Target, a GNAT family acetyltransferase from Gammaproteobacteria: MFTITKADDLGFESLYELIYQNMYQLQSELGLAWNTENIKNHYRKKDNWLLKIDEVIVGGFSIEAMENCLFIHSLQIAETEQGGTLGYRAFKHIIKQAHSLQASFIKCCVFDNNKAKELYSSIGFEQLNISKGILELQLDLKDKNNIFLRRLNKLQRQS

Starting design, a 64-residue minibinder: SEDYEKKLEDADNKFLFLRGKKEKITKEEEKELEKLVDEIQADEKNYKKLYKKFMKLFNKIEKR

This is the structural model for those sequences.
Amino acid sequence: MFTITKADDLGFESLYELIYQNMYQLQSELGLAWNTENIKNHYRKKDNWLLKIDEVIVGGFSIEAMENCLFIHSLQIAETEQGGTLGYRAFKHIIKQAHSLQASFIKCCVFDNNKAKELYSSIGFEQLNISKGILELQLDLKDKNNIFLRRLNKLQRQS
Amino acid sequence: SEDYEKKLEDADNKFLFLRGKKEKITKEEEKELEKLVDEIQADEKNYKKLYKKFMKLFNKIEKR
């Protein structure tokens, strides 16, 4: 049974492990040091959520409400579950939260060497900037030509 | 029904997933898959049959 739930303290530790597993090598390739204490403190202060299948953690995300946007600090899918639909399920939930906050945008930063940029592109995120190997991406929640948003609206109205 | 809502959501996610891999799907197949998702949403009474039809097409495309 697939669920998305707020992380408690133990759940946050699991999310941190996913962030480490998926991001350590990418950050190292960019010449950036991994400081566990600083990184854990950064994410612990965010709004943290877990993706679960039969109570097994298969992913998670960290988000923050900002001025007129919802910022994705991290979205992680367990390696064994990558290449499926879990990313889309997570994004549908995140977009619903952005709508409830009346945000106009969802934003994130993604390392240029991270293949996850393909997922963001397929949902309709646009690149606003690139600096020092980091892509700044934005999803315009008012884009009427975006099929992912159109499908989400269609499902919500009918149920 | 809980099963209906799960199958509808699953079909929609699978449609978006295959569409995101444009090199694997034709325009005709994309249109047919989306139509099937819309039919599942519009006809809860017959959703199991429609979902099976969707999955047959989905699996054919993914196998390619």

The site is mostly helical. Target residues Y88, I147, F148 and L155 offer hydrophobic surface, while K92, R151 and K154 supply positive charge. The binder's first helix lays L16 and F17 against Y88 and pairs D12 with K92 and R151. Its second helix brings E34, D38 and Q41 to the target's C-terminal stretch. All structures and outcomes here are computed predictions, not laboratory observations.

## Step 1: D10Y

Does D10Y improve predicted binding, or is it a liability? It's a liability, so the starting design stays.

Neither aspartate nor tyrosine keeps a steady hold on the target from this first-helix position. Elsewhere, binder E9 gains a salt bridge to target R89 and binder L16 reaches I147, but binder F17 leaves G84 and T85. The cost may therefore be indirect.

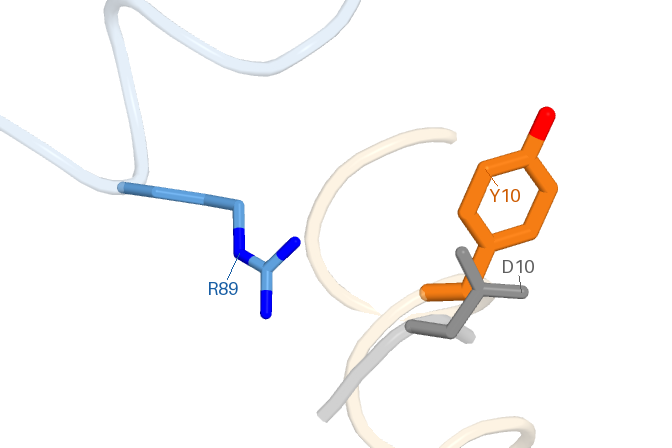
D10Y, with the old side chain in gray, the new one in orange and target R89 in blue. In every panel, a dashed line is a polar contact in that particular model; the discussion ignores those that don't recur across predictions.

## Step 2: G20S

Does G20S give better predicted affinity than the starting design has? Yes, and the change is carried forward.

Serine, like glycine, only grazes target Y88 and S122, so contacts don't explain the gain. Replacing a flexible glycine may steady the first helix.

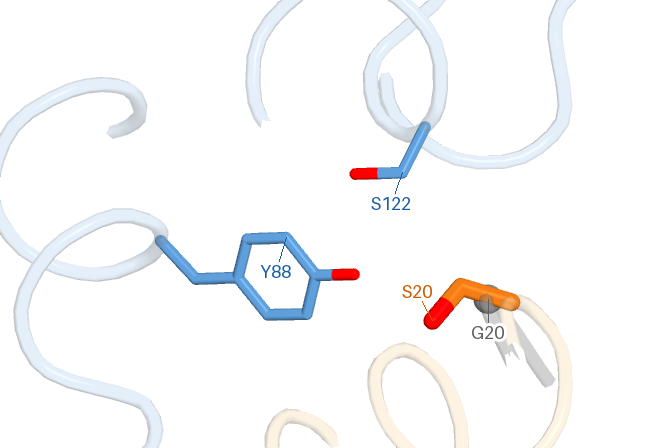
G20S beside target Y88 and S122.

## Step 3: L16K

In the model, does L16K tighten or loosen the complex? It loosens it greatly, and leucine stays.

Binder L16 nestles against target Y88, F148 and R151, whereas the lysine variant cannot be placed reliably. A positive charge is probably unwelcome among aromatic rings and beside an arginine.

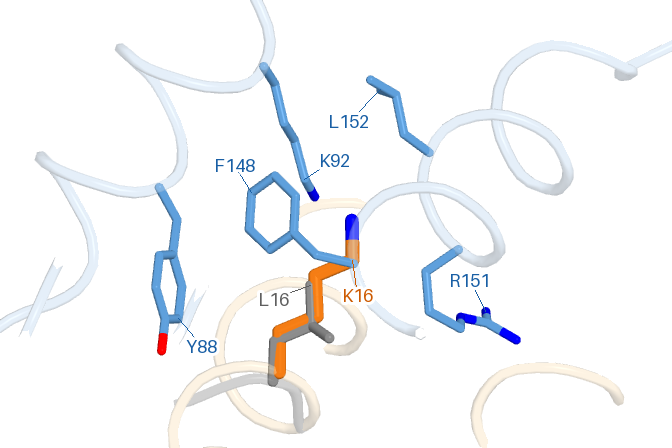
L16K laid onto the earlier design's pose, among target Y88, K92, F148 and R151.

## Step 4: E34F

Would you expect E34F to push predicted affinity up or down? Sharply down, so it is dropped.

From the second helix, E34 rests against target R151 and forms a salt bridge with it. Phenylalanine cannot pair with that charge, which may be why the model finds no convincing arrangement for the complex.

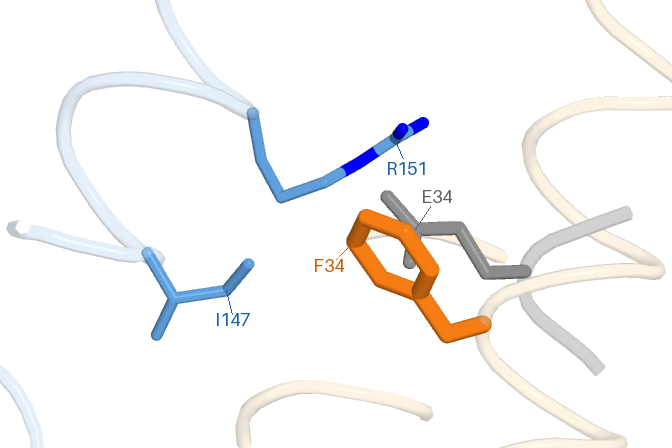
E34F near target I147 and R151.

## Step 5: F17L

Is F17L a help to predicted binding, or a liability? It helps, and joins G20S in the best design so far.

Going into this step, F17 only brushes target G83, G84, T85 and Y88. Leucine settles against G84 and Y88, suggesting that a smaller hydrophobic side chain fits this glycine-lined surface better than a rigid ring.

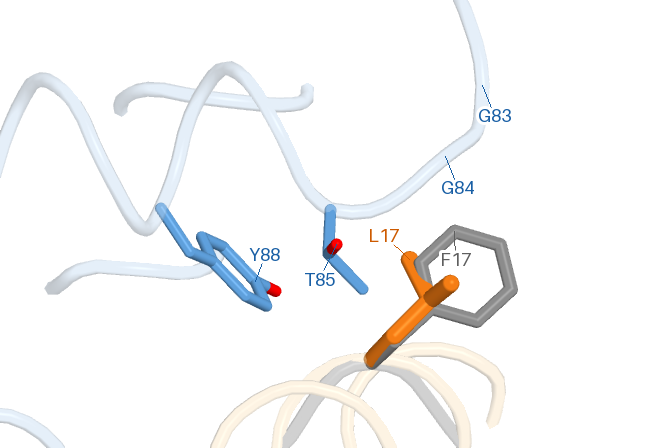
F17L with target G83, G84, T85 and Y88.

## Step 6: Q41S

Does Q41S beat the best design so far on predicted affinity? No, it is far poorer, and glutamine stays.

Binder Q41 hydrogen-bonds to the backbone of target K154 and leans on L155. Serine trades these for a hydrogen bond to Q158. Binder F15 and E34 also lose their packing against target R151, and E34 its salt bridge to R150. Serine may be too short to support this edge of the interface.

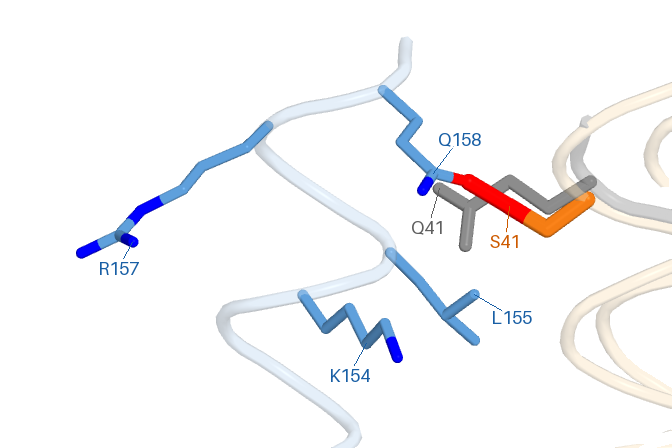
Q41S beside target K154, L155, R157 and Q158.

## Step 7: L17R

Does L17R tighten or loosen the modelled complex? It loosens it markedly, so L17 is retained.

Arginine keeps contact with target Y88 and hydrogen-bonds to the backbone of G83, but gives up leucine's fit against G84. The new bond probably cannot repay the cost of confining a long, charged side chain here.

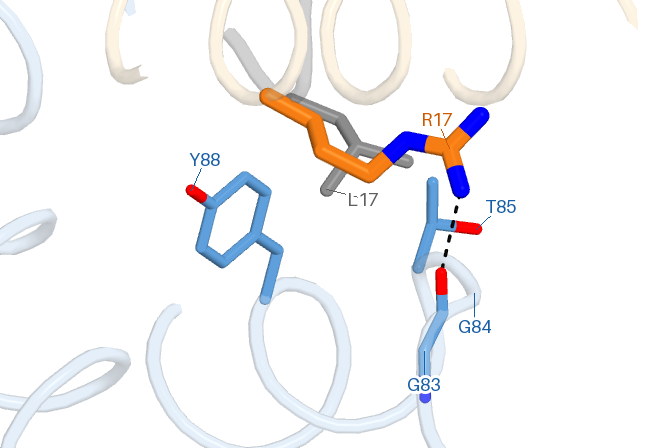
L17R with target G83, G84, T85 and Y88.

## Step 8: L16Q

Which way do you think L16Q moves computed affinity? Down, and it is set aside.

Glutamine still meets target Y88 and F148 but loses R151. Binder D12 and F15 also shed packing, although R19 and S20 gain hydrogen bonds. A polar amide seems a poorer match than leucine for this hydrophobic patch.

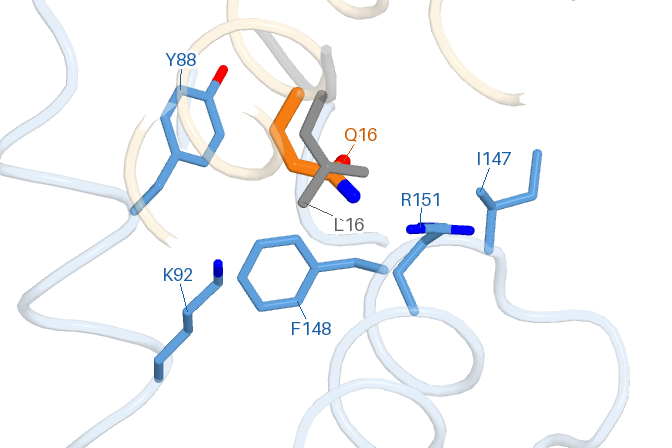
L16Q among target Y88, I147, F148 and R151.

## Step 9: D38Q

Does D38Q improve modelled binding, or is it a liability? It's a serious liability, and aspartate stays.

On the second helix, D38 forms salt bridges with target R151 and K154. With neutral glutamine, the binder's placement becomes uncertain, suggesting that the negative charge helps anchor it.

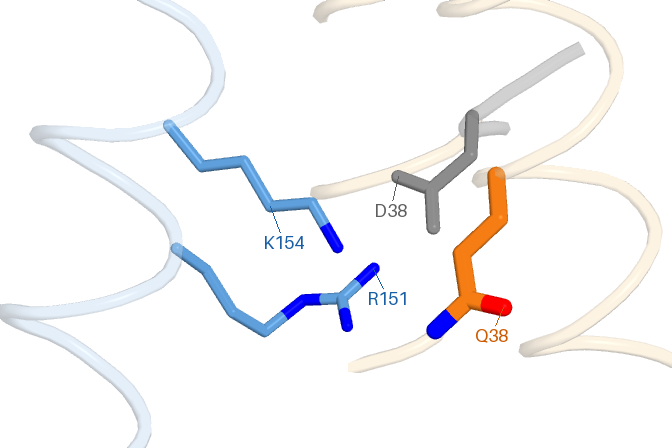
D38Q beside target R151 and K154.

## Step 10: D12E

Does D12E give better expected affinity than the best design so far? No, much poorer, so D12 remains.

Binder D12 bridges target K92 and R151 while touching L155. Glutamate holds only R151, and binder F15 and L16 lose some packing. Since the charge is unchanged, the extra carbon probably spoils the geometry.

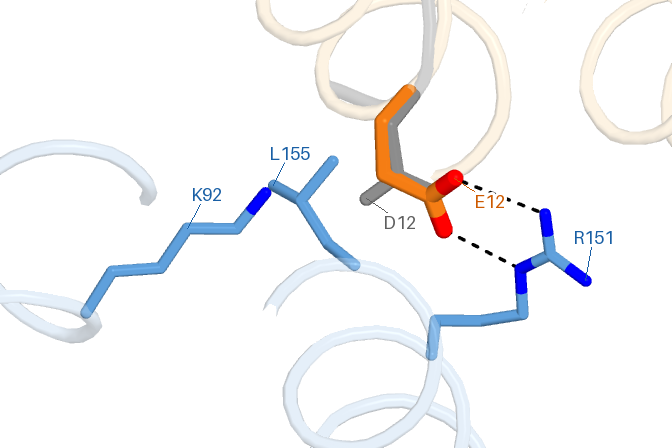
D12E with target K92, R151 and L155.

## Step 11: L16V

Is the computed complex tighter or looser with L16V? Much looser, and leucine is kept.

Valine touches target F148 and R151 but no longer reaches Y88. It is shorter than leucine and less comfortable in a helix, so hydrophobicity alone appears insufficient.

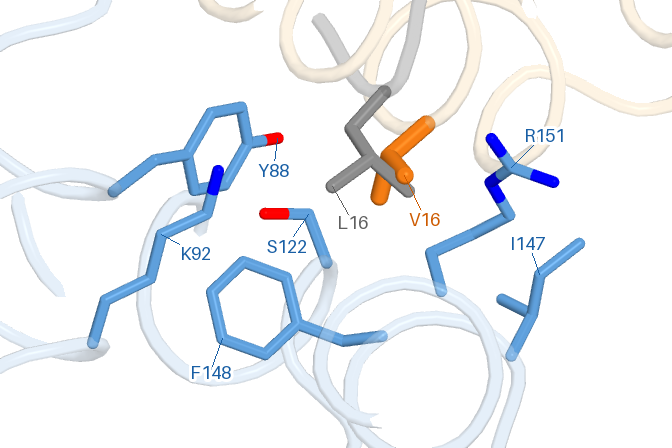
L16V among target Y88, S122, F148 and R151.

## Step 12: Q41E

In your view, does Q41E push predicted affinity up or down? Far down, so it is discarded.

Glutamate still lies against target L155, but the hydrogen bond to the K154 backbone disappears. Unlike glutamine, it cannot donate to a backbone carbonyl, and its negative charge may be repelled there.

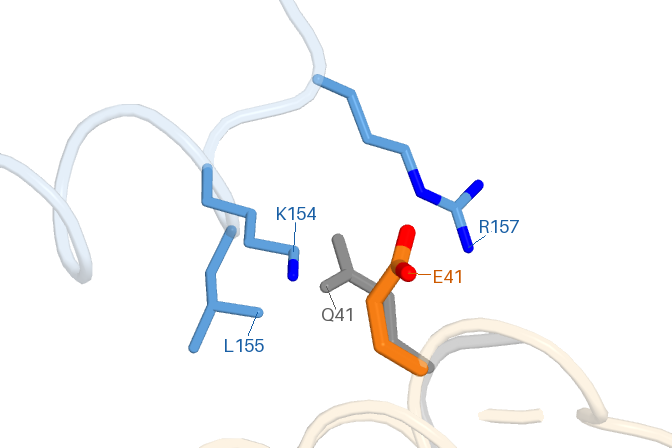
Q41E near target K154, L155 and R157.

## Step 13: N13W

Does N13W benefit predicted binding, or harm it? It does considerable harm, and asparagine stays.

Binder N13 touches target T85 and hydrogen-bonds to K92. Tryptophan spreads over T85, Y88, L119, S122 and I123 and bonds to the G84 backbone. However, target K92 loses its links to binder positions 12 and 13, and binder L16 and L17 lose some packing. The bulky ring seems to win its contacts by disturbing more valuable ones.

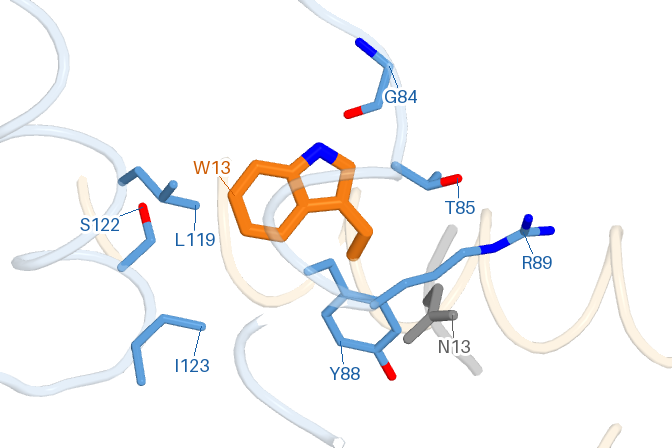
N13W among target G84, T85, Y88, L119, S122 and I123.

## Step 14: K6F

Does K6F give better computed affinity than the best design so far? Yes, and it is kept alongside G20S and F17L.

Early in the first helix, K6 has no lasting target contact. Phenylalanine rests against target F2 and R89, and its backbone hydrogen-bonds to R89. Binder E9 also settles against target R89 and K92, and binder N13 against Y88. This wider interface apparently outweighs the loss of binder F15's contact with I147 and E34's salt bridge to R150.

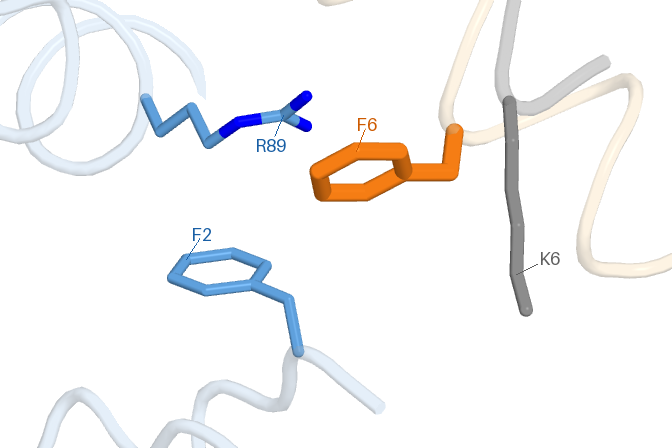
K6F beside target F2 and R89.

## Step 15: L8I

In the model, does L8I tighten or loosen the complex? Neither appreciably, so L8 stays.

Leucine sits against target L155, while isoleucine only skims it. This first-helix contact seems to tolerate some slack.

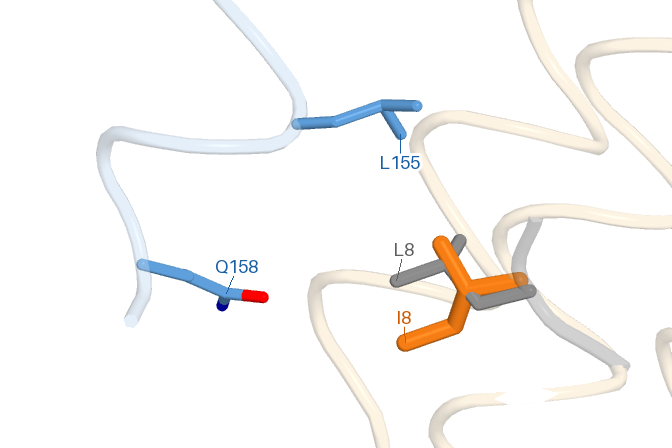
L8I near target L155 and Q158.

## Step 16: E5T

Would you guess that E5T sends predicted affinity up or down? Neither direction, it seems, and E5 remains.

Near the binder's N-terminus, neither side chain engages the target steadily. Binder E9 loses its packing against target R89 and K92 at no evident cost.

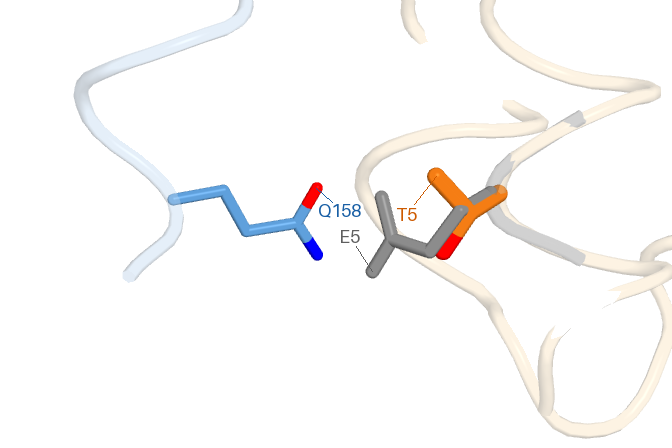
E5T with target Q158.

## Step 17: Q41M

Does Q41M improve predicted binding, or is it a liability? Neither; it's about neutral and is not adopted.

Glutamine's hydrogen bonds to the backbone of target K154 and L155 vanish, while methionine lies along K154, L155 and Q158. Packing by a long, uncharged side chain can apparently stand in for those bonds.

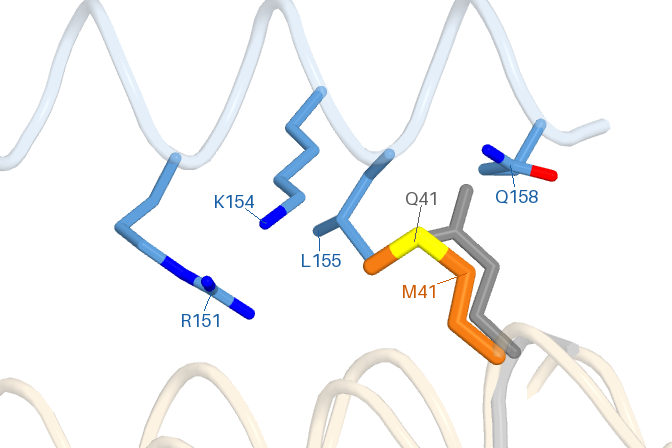
Q41M beside target R151, K154, L155 and Q158.

## What this target wants

The best design overall combines K6F, F17L and G20S. It is predicted to bind far better than the starting design, with a confidently modelled interface.

Final sequence: SEDYEFKLEDADNKFLLLRSKKEKITKEEEKELEKLVDEIQADEKNYKKLYKKFMKLFNKIEKR

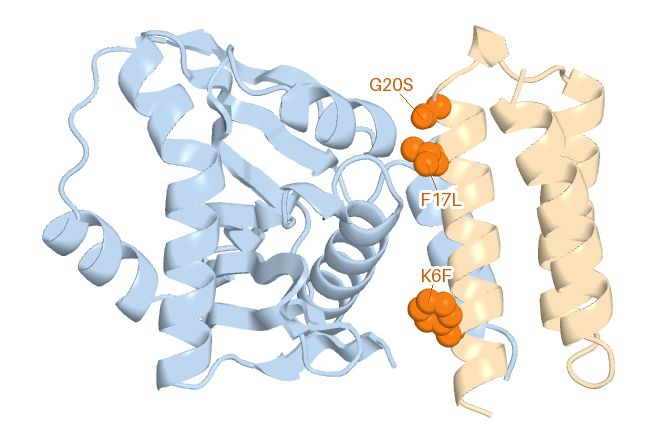
The final complex, with the target in pale blue, the binder in pale orange and the side chains changed by K6F, F17L and G20S as orange spheres.

The predictions favor a hydrophobic center flanked by well-placed acids. At binder position 16, leucine spans target Y88, I147, F148 and R151, and outperforms the charged, polar and shorter replacements tried. Binder D12, E34 and D38 converge on target R151, with D12 also pairing with K92 and D38 with K154. Keep those charges, and keep position 12 short.

Around that center, the model prefers a binder with phenylalanine at 6 to reach target F2 and R89, asparagine at 13 to bond with K92, leucine at 17 and serine at 20. Position 41 does best with a long, uncharged side chain, either glutamine or methionine. The predictions argue against tyrosine at 10, tryptophan at 13, arginine at 17, and serine or glutamate at 41, even where these add new contacts.